# Designing a minibinder against a ParB/RepB/Spo0J partition protein

This site on a bacterial ParB/RepB/Spo0J family partition protein mixes exposed nonpolar side chains with charges of both signs, spread over loops and helices. A binder has to cover the greasy parts without leaving polar groups cut off from both water and a partner.

Target sequence: MSEQKSQRFLPIDRIKPNPHQPRQYFDPKALQELSQSIKQQGVLQPLIVRNHPILEGYFELVAGERRWRALQLAGETQAPVIIKKLGDTEALEVALLENIQREDLTPIEEGQCYHELMQLHGLTQEELATKLGKDRSTIANMVRLLALPKAIQQDLEMGRLSAGHARALLSLSEHSEQLKLRERILLNNWSVRETEKQVKLILGVRESRASPTSAKIGIDDDLNTELRSIEAELQRYLGTKMRIELKPPFQGEIRLSYFSAEELDRLLALLRSAR

Starting minibinder, 94 residues: MEIRYKVYKAKLHFEYLHKGEIKEVTLPVIAFIDQLNQTYLVDENYKVLNYSPGLDEKGKAIPSSPVIHPELKDLEFIGEYSREEAKELERRHQ

Predicted structure:
Amino acid sequence: MSEQKSQRFLPIDRIKPNPHQPRQYFDPKALQELSQSIKQQGVLQPLIVRNHPILEGYFELVAGERRWRALQLAGETQAPVIIKKLGDTEALEVALLENIQREDLTPIEEGQCYHELMQLHGLTQEELATKLGKDRSTIANMVRLLALPKAIQQDLEMGRLSAGHARALLSLSEHSEQLKLRERILLNNWSVRETEKQVKLILGVRESRASPTSAKIGIDDDLNTELRSIEAELQRYLGTKMRIELKPPFQGEIRLSYFSAEELDRLLALLRSAR
Amino acid sequence: MEIRYKVYKAKLHFEYLHKGEIKEVTLPVIAFIDQLNQTYLVDENYKVLNYSPGLDEKGKAIPSSPVIHPELKDLEFIGEYSREEAKELERRHQ
């Protein structure tokens, strides 16, 4: 019989999940609905298992963790399985590929699967993209999410942030800036579009100095308006004319005009006491 | 290449949602971690761990709820073993 037609039944307590890959969140309602479906109609797709590498007489769950959990919720003592002769790397690959096909995969889970597949096979992102029939940019973007601070990765896993939010945050090079913006996104419930706008504002002061396309004098209307607003605020505070002049990349001048020695003395006193 | 396991005494910590309340469990375990970073757990006596979402500290099933943030803590290295040595280690403690 072929492997796909070699369906057997095993006691559920003889099947052990892979602890390395436990799903951190399962929708309880969806899981209960699956459990009820199993009680009425049985499991449509068998679990994929292999002989457990350590525990003789036991089986390692390779694919089908949601169905395994739903079978337990349904009170079933037996599970339909397909037992495959998989080596350790083959089993990990099957589990990763099955995870990638899930519709409820979080951006972090997706990125981790890509990263592990690349490590398992020694592949570049380009080679993995070809293997999976996906754009290299899709894979690269998801893998980059793993570089975000843990707090942001947790937000992605819990669904508090989308992949789009996280991609915008990755435009900021410093983790401290990423975390500060993350707090503002969550407090204000910003959309991805609003988040991108805010990142552009932050980087417009800095990134126009570094980016080849932004190496042109920063004539972005939003950036210019923000600089003029800051100039007006500081001029009111300092009591003198001042100008902020950007000199890409990552440089600039703040110029303060004074028209008497008294003004100069006052400005120097303010600067020396700042803070 | 032959699979080898780094074996640790550890604590398995996880959270689960039960009737709107987050509950935490910490269990003593022995962890076998292979070169592919796959982790296999047994209890502190090298016996089968009744690992399932919602186990209590005695390994007894708690009503089903998603396991949240499973994590191994307090790892103390015991040794490195081949697969056959790991199977024999588990077998001796039965």
């Amino acid at each position: 019989m072929s492997e796909q037609k070699s369906q057997r039944f095993l006691p559920i307590d003889r099947i052990k999940p892979n602890p390395h890959q436990p799903r951190q969140y399962f929708d309880p309602k969806a899981l209960q609905e699956l459990s009820q479906s199993i009680k009425q109609q049985g499991v449509l797709q068998p679990l994929i298992v292999r002989n457990h590498p350590i525990l003789e007489g036991y089986f390692e769950l390779v694919a089908g963790e949601r169905r395994w959990r739903a079978l337990q919720l349904a009170g079933e003592t037996q599970a339909p399985v397909i037992i495959k002769k998989l080596g350790d790397t083959e089993a990990l690959e099957v589990a990763l590929l099955e995870n990638i096909q899930r519709e409820d995969l979080t951006p972090i889970e997706e990125g981790q699967c890509y990263h592990e597949l690349m490590q398992l096979h020694g592949l570049t992102q380009e080679e993995l993209a070809t293997k999976l029939g996906k754009d290299r940019s899709t894979i690269a973007n998801m893998v980059r999410l793993l570089a975000l601070p843990k707090a942001i990765q947790q937000d992605l896993e819990m669904g508090r942030l989308s992949a789009g939010h996280a991609r915008a945050l990755l435009s900021l090079s410093e983790h401290s800036e990423q975390l500060k913006l993350r707090e503002r996104i969550l407090l204000n419930n910003w959309s991805v579009r609003e988040t991108e706008k805010q990142v552009k504002l932050i980087l417009g002061v800095r990134e126009s100095r570094a980016s080849p396309t932004s190496a042109k004098i920063g004539i972005d209307d939003d950036l210019n308006t923000e600089l003029r607003s800051i100039e007006a605020e500081l001029q009111r505070y300092l009591g003198t004319k001042m100008r902020i002049e950007l000199k890409p990349p990552f440089q600039g001048e703040i110029r303060l005009s004074y028209f008497s020695a008294e003004e100069l003395d006052r400005l120097l006193a303010l600067l020396r006491s700042a803070r | 290449m032959e699979i080898r396991y780094k074996v640790y005494k550890a604590k398995l910590h996880f959270e689960y949602l039960h009737k709107g309340e987050i509950k935490e469990v910490t269990l003593p375990v022995i962890a076998f971690i292979d070169q592919l970073n796959q982790t296999y757990l047994v209890d502190e006596n090298y016996k089968v761990l009744n690992y399932s979402p919602g186990l209590d500290e005695k390994g007894k099933a708690i009503p089903s709820s998603p396991v949240i943030h499973p994590e191994l803590k307090d790892l103390e290295f015991i040794g490195e073993y081949s697969r056959e040595e790991a199977k024999e280690l588990e077998r001796r403690h039965q």

All structures and binding outcomes here come from computation, and none is measured. Each mutant in this ranked series is compared with the baseline, the best design up to that point. Target residues are always labelled as such; all others belong to the binder.

## 1. R83D

R83, in the binder's helix, forms a salt bridge with target D88 and rests on target P53, close to the like charge of target R50. With aspartate here, predicted affinity is far lower, and the swap is dropped. The mutant cannot be placed reliably on the target. A likely cause is that the charge reversal turns attraction to target D88 into repulsion.

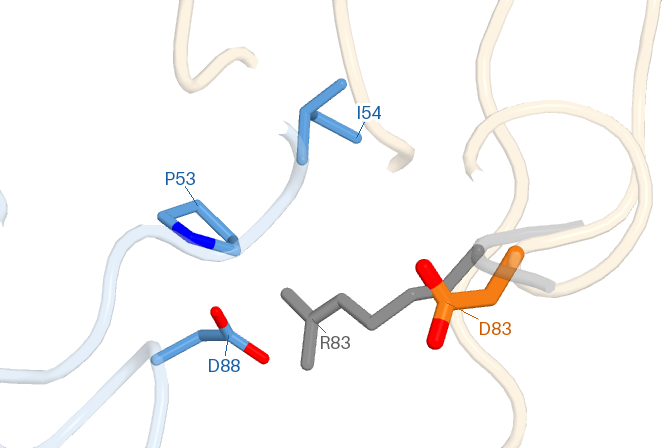
R83D beside target P53, I54 and D88, with the old side chain gray, the new one orange and target residues blue. Here and below, any dashes link polar atoms that lie close in one sampled model; the discussion ignores those that don't recur across predictions.

## 2. V48P and S52G

Both positions lie in loops: V48 sits against target L55 and Y58, and S52 hydrogen-bonds to target Q72. The mutant is a better predicted binder and becomes the baseline.

P48 keeps both of valine's partners, while G52 has no lasting contact. V42 now reaches target L55 and the L49 backbone bonds to target K16, although L36 leaves target T89. Proline restricts a backbone and glycine frees it, so the loop may settle more favorably, but neither swap can be credited alone.

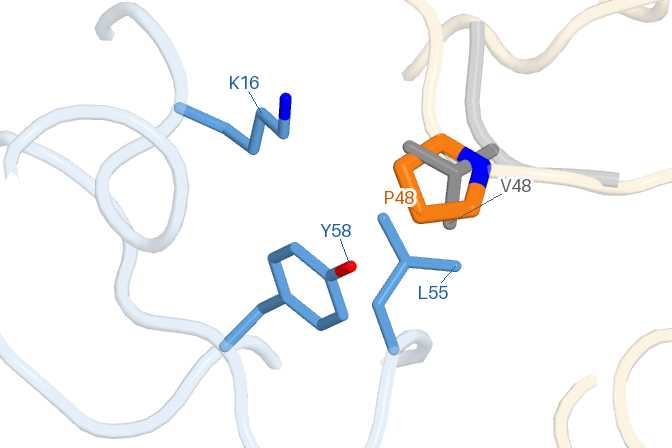
V48P with target K16, L55 and Y58.

## 3. P66D and R91S

P66, in the fourth strand, grazes target Y25, F26 and P28, while R91 in the helix pairs with target E56. The modelled interaction gets much weaker, so the baseline stands.

Neither new residue holds a contact. The binder shifts, bringing S64 to target F26 and S65 to target P28, but Q38 loses its bond to the backbone of target H20 and Y40 leaves target I54. The missing salt bridge, a new charge near nonpolar residues, or both could be responsible.

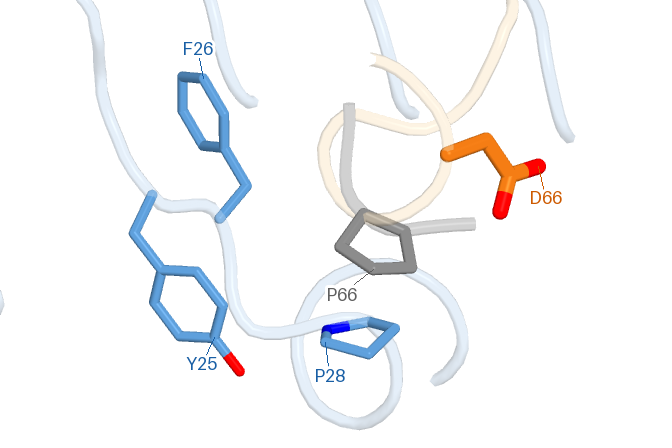
P66D with target Y25, F26 and P28.

## 4. Q38Y and K87G

Q38, in the third strand, fits against target P19, H20 and L92 and bonds to that histidine's backbone. K87, in the helix, leans on target I54. This mutant is a far poorer predicted binder and is set aside.

No dependable binding arrangement emerges. Tyrosine may be too bulky for the glutamine's niche, while glycine removes a packing side chain and may loosen the helix.

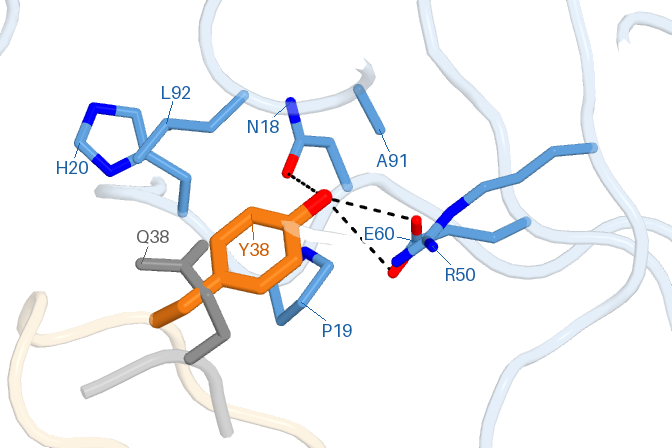
Q38Y among target N18, P19, H20, R50, E60, A91 and L92.

## 5. P66A

P66, in faint contact with target Y25, F26 and P28, now changes alone. Predicted affinity is about the same, and proline stays. Alanine makes no persistent contact, which suggests that the ring contributes little in this arrangement.

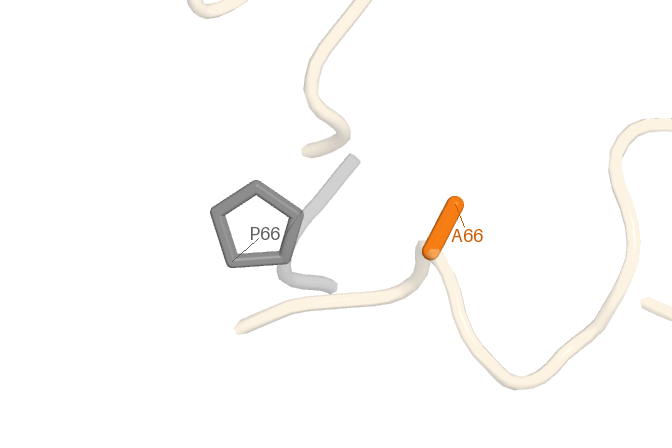
P66A, with no target residue near enough to draw.

## 6. L49V and I62E

Of these loop residues, L49 bonds through its backbone to target K16, and I62 has no regular partner on the target. Predicted affinity is much lower, and neither swap is kept.

The binder's placement becomes uncertain, and the contacts do not explain why. A beta-branched valine or a newly charged glutamate might disturb the binder's own loops.

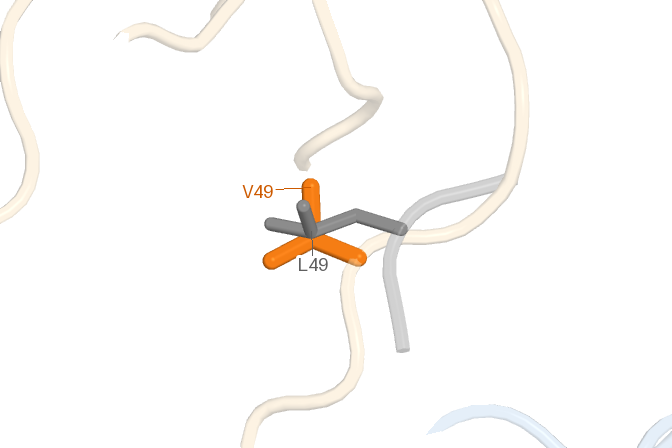
L49V, with no target residue within drawing range.

## 7. F32W

F32, in the second strand, lies against target I54. Tryptophan makes the modelled interaction far weaker, so phenylalanine remains. The mutant finds no convincing position on the target. Both residues are aromatic, so the likely problem is room for the larger ring, either at the interface or within the binder.

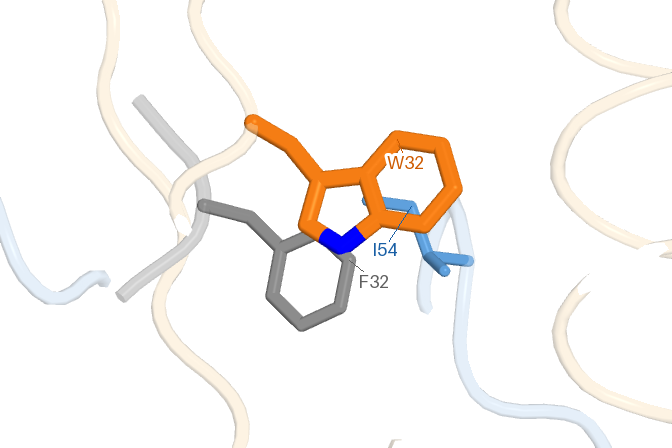
F32W next to target I54.

## 8. E90L

E90, in the helix, rests against target L55. Predicted affinity is higher with leucine, which joins the baseline.

L90 covers both target I54 and L55. R83 gains a hydrogen bond to the backbone of target P53, while Q38 loses its packing against target H20 and Y40 against target I54. Leucine probably suits this greasy pair because it buries their surface without the cost of stripping water from a charge.

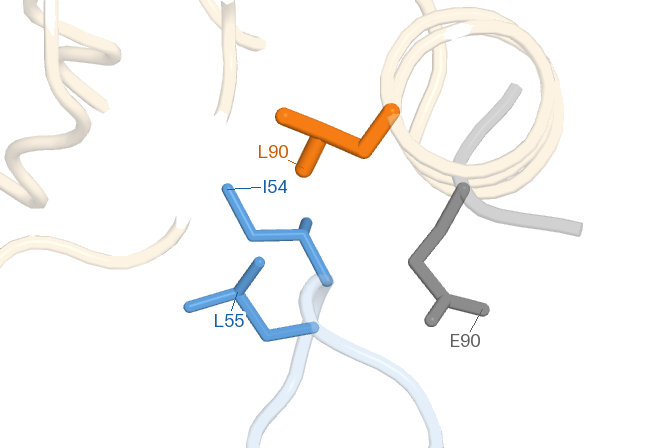
E90L with target I54 and L55.

## 9. S64N and H69G

Loop residue S64 brushes target P28, and H69 in the fourth strand has no stable target contact. The modelled interaction is essentially unchanged, and the baseline is retained.

In a shifted pose, N64 skims target Q32 and G69 bonds backbone to backbone with target Q24. Q38 leaves target L92 and R83 loses its bond to target P53, so gains and losses may cancel.

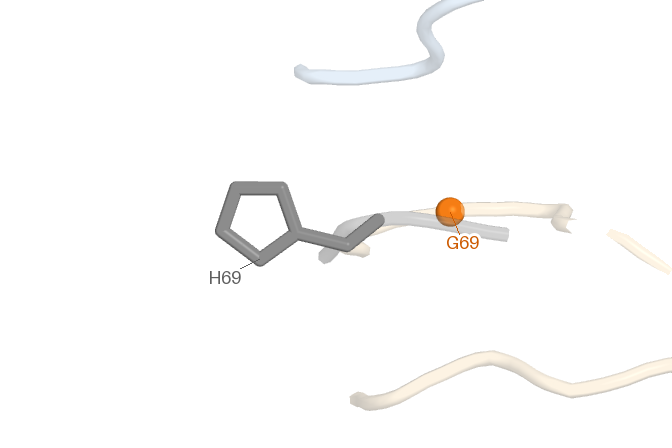
H69G, with no target residue close enough to show.

## 10. L36F and L90H

L36, in a loop, touches target D88 and L92, while L90 spans target I54 and L55. The result is a much poorer predicted binder, which is discarded.

F36 keeps only target L92, and H90 only target L55. As the binder moves, Y40 meets target I54 and P66 meets target F26, but R83 loses its bond to target P53. Flat rings may fit these surfaces less well than leucines, and histidine is also more polar; either swap could dominate.

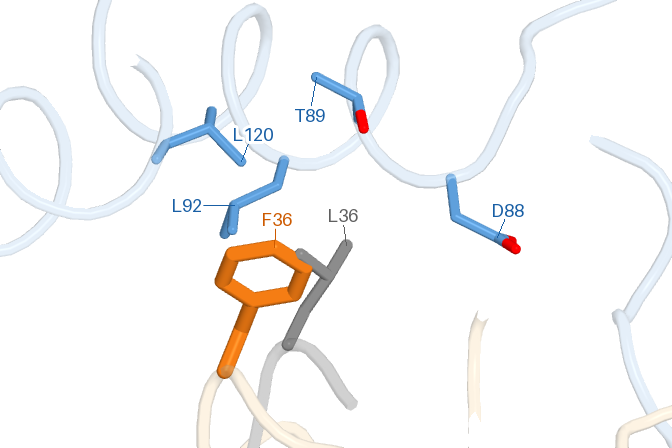
L36F with target D88, T89, L92 and L120.

## 11. P48D and R83M

P48 lies on target Y58. R83 pairs with target D88 and both touches and hydrogen-bonds to target P53. The modelled interaction gets far weaker, and both swaps are rejected.

No trustworthy complex is predicted. Aspartate may be a poor partner for the aromatic ring, and methionine cannot form a salt bridge. Together with R83D, this hints that the positive charge matters despite nearby target R50.

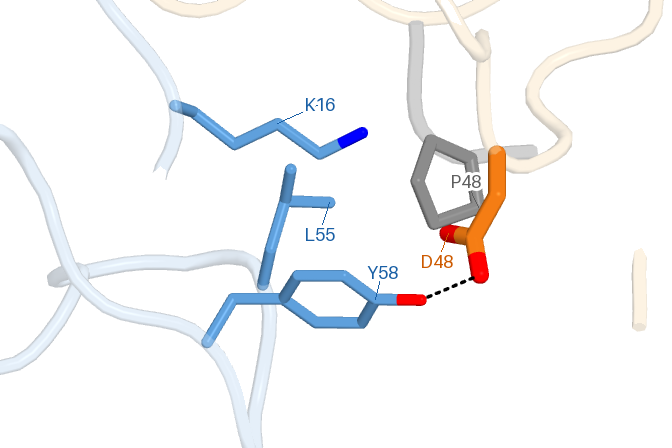
P48D with target K16, L55 and Y58.

## 12. S64N and P66A

In the baseline, S64 only grazes target P28, and P66 has no lasting contact. This pair gives a better predicted binder and is carried forward.

The binder repositions: N64 bonds to the backbone of target A74, A66 settles on target R69 and L73, and L17 reaches target P28, Q32 and L73. R83 gives up its bond to target P53. Neither swap helps in its earlier setting, so they may act together to bring this edge of the binder against the target's helices.

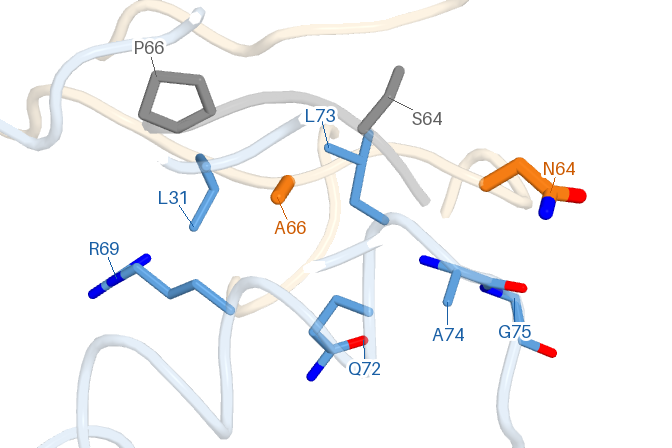
S64N and P66A with target L31, R69, Q72, L73, A74 and G75.

## 13. L49I and E71K

L49 holds target K16 through its backbone, while E71 in the fourth strand has no consistent target partner. Predicted affinity hardly moves, and neither swap is adopted. I49 keeps the bond and K71 stays unengaged, which probably explains the tolerance. Isoleucine is beta-branched too, so branching alone is unlikely to explain mutant 6.

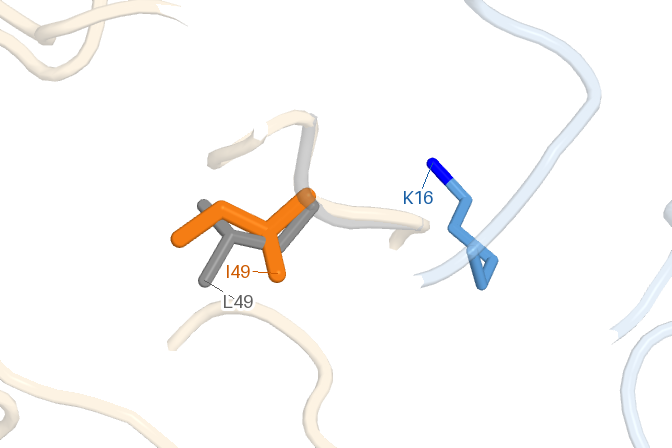
L49I beside target K16.

## 14. I22V and A66V

I22, in the second strand, lightly touches target P28, and A66 sits on target R69 and L73. The mutant is a comparable predicted binder, leaving the baseline in place.

V66 adds target Q72, but V22 loses contact and Y40 leaves target I54. Position 66 seems to have room for a slightly larger nonpolar group, without clear benefit.

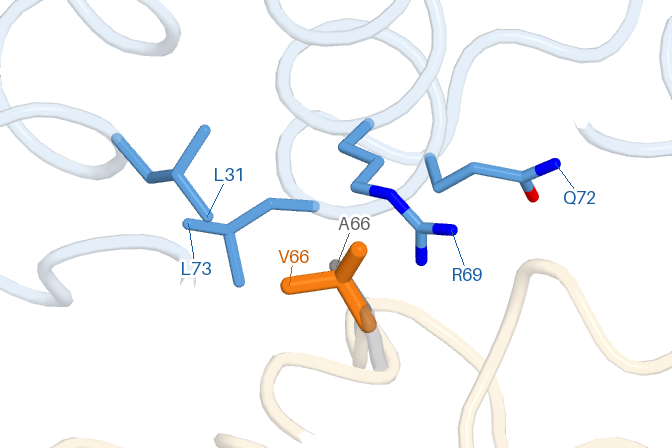
A66V with target L31, R69, Q72 and L73.

## 15. G20S and V42I

Loop residue G20 just reaches target Q32, and V42 in the third strand contacts target L55. The modelled interaction stays about as strong, so the swaps are not kept.

S20 hydrogen-bonds to target Q32, I42 and P48 both touch target L55, and Y40 loses target I54. The new bond may do little more than replace one with water.

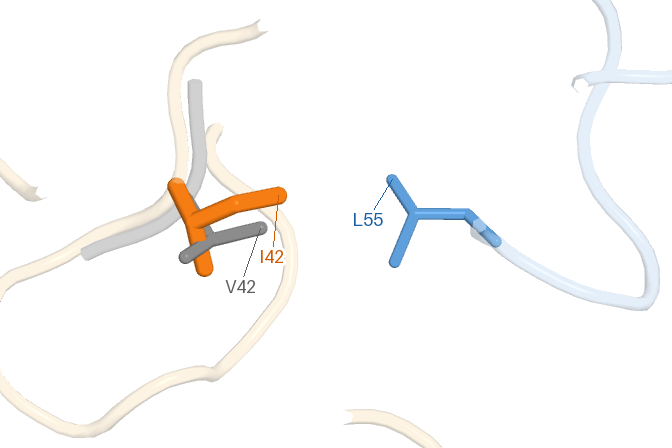
V42I next to target L55.

## 16. V7T and N64G

V7, in the first strand, makes no sustained target contact, while N64 bonds to the backbone of target A74. Predicted affinity is roughly level, and the baseline holds.

T7 remains unengaged, and G64 merely skims target Q72, L73 and G75. The asparagine's bond therefore looks dispensable. Asparagine and glycine both accept unusual backbone angles, so loop shape may matter more.

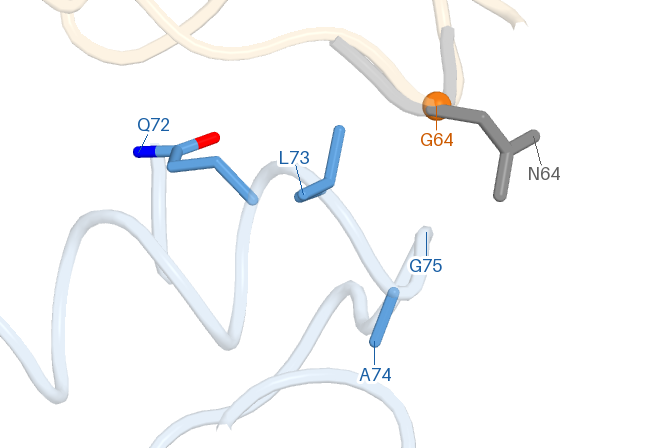
N64G with target Q72, L73, A74 and G75.

## The best design and what this target wants

Mutant 12 is the best overall. It carries V48P, S52G, S64N, P66A and E90L, and is a far better predicted binder than the start, with a confidently modelled interface.

Final sequence: MEIRYKVYKAKLHFEYLHKGEIKEVTLPVIAFIDQLNQTYLVDENYKPLNYGPGLDEKGKAIPNSAVIHPELKDLEFIGEYSREEAKELLRRHQ

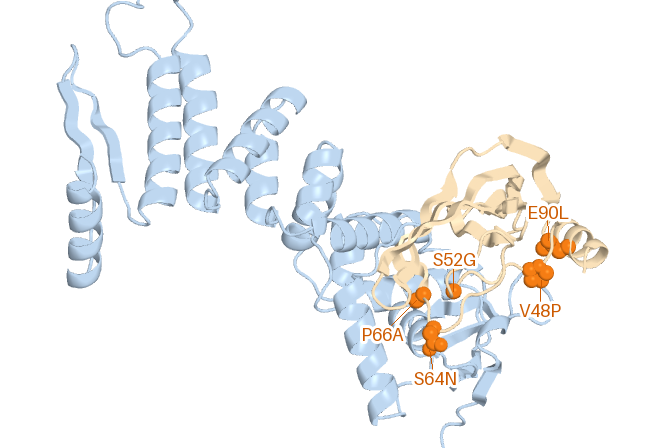
The whole final complex, with the target pale blue, the binder pale orange and side chains that differ from the start as orange spheres.

The predictions favor well-fitted nonpolar cover for target I54 and L55. Leucine at 90 has the clearest support, with Y5, F32, Y40, V42 and K87 completing the patch. Around it, they favor arginines at 83 and 91 facing target D88 and E56, although only position 83 is tested alone.

Mutants with paired swaps suggest keeping leucine at 36 against target L92, glutamine at 38 for the backbone of target H20, and P48 with G52 in the loop that meets target Y58 and K16. They also favor alanine or valine at 66 against target R69 and L73, with asparagine or glycine at 64.

The predictions argue most directly against an acid at 83 and tryptophan at 32, and more tentatively against rings at 36, 38 and 90 or acids at 48, 62 and 66. Extra hydrogen bonds at the rim bring no clear predicted gain.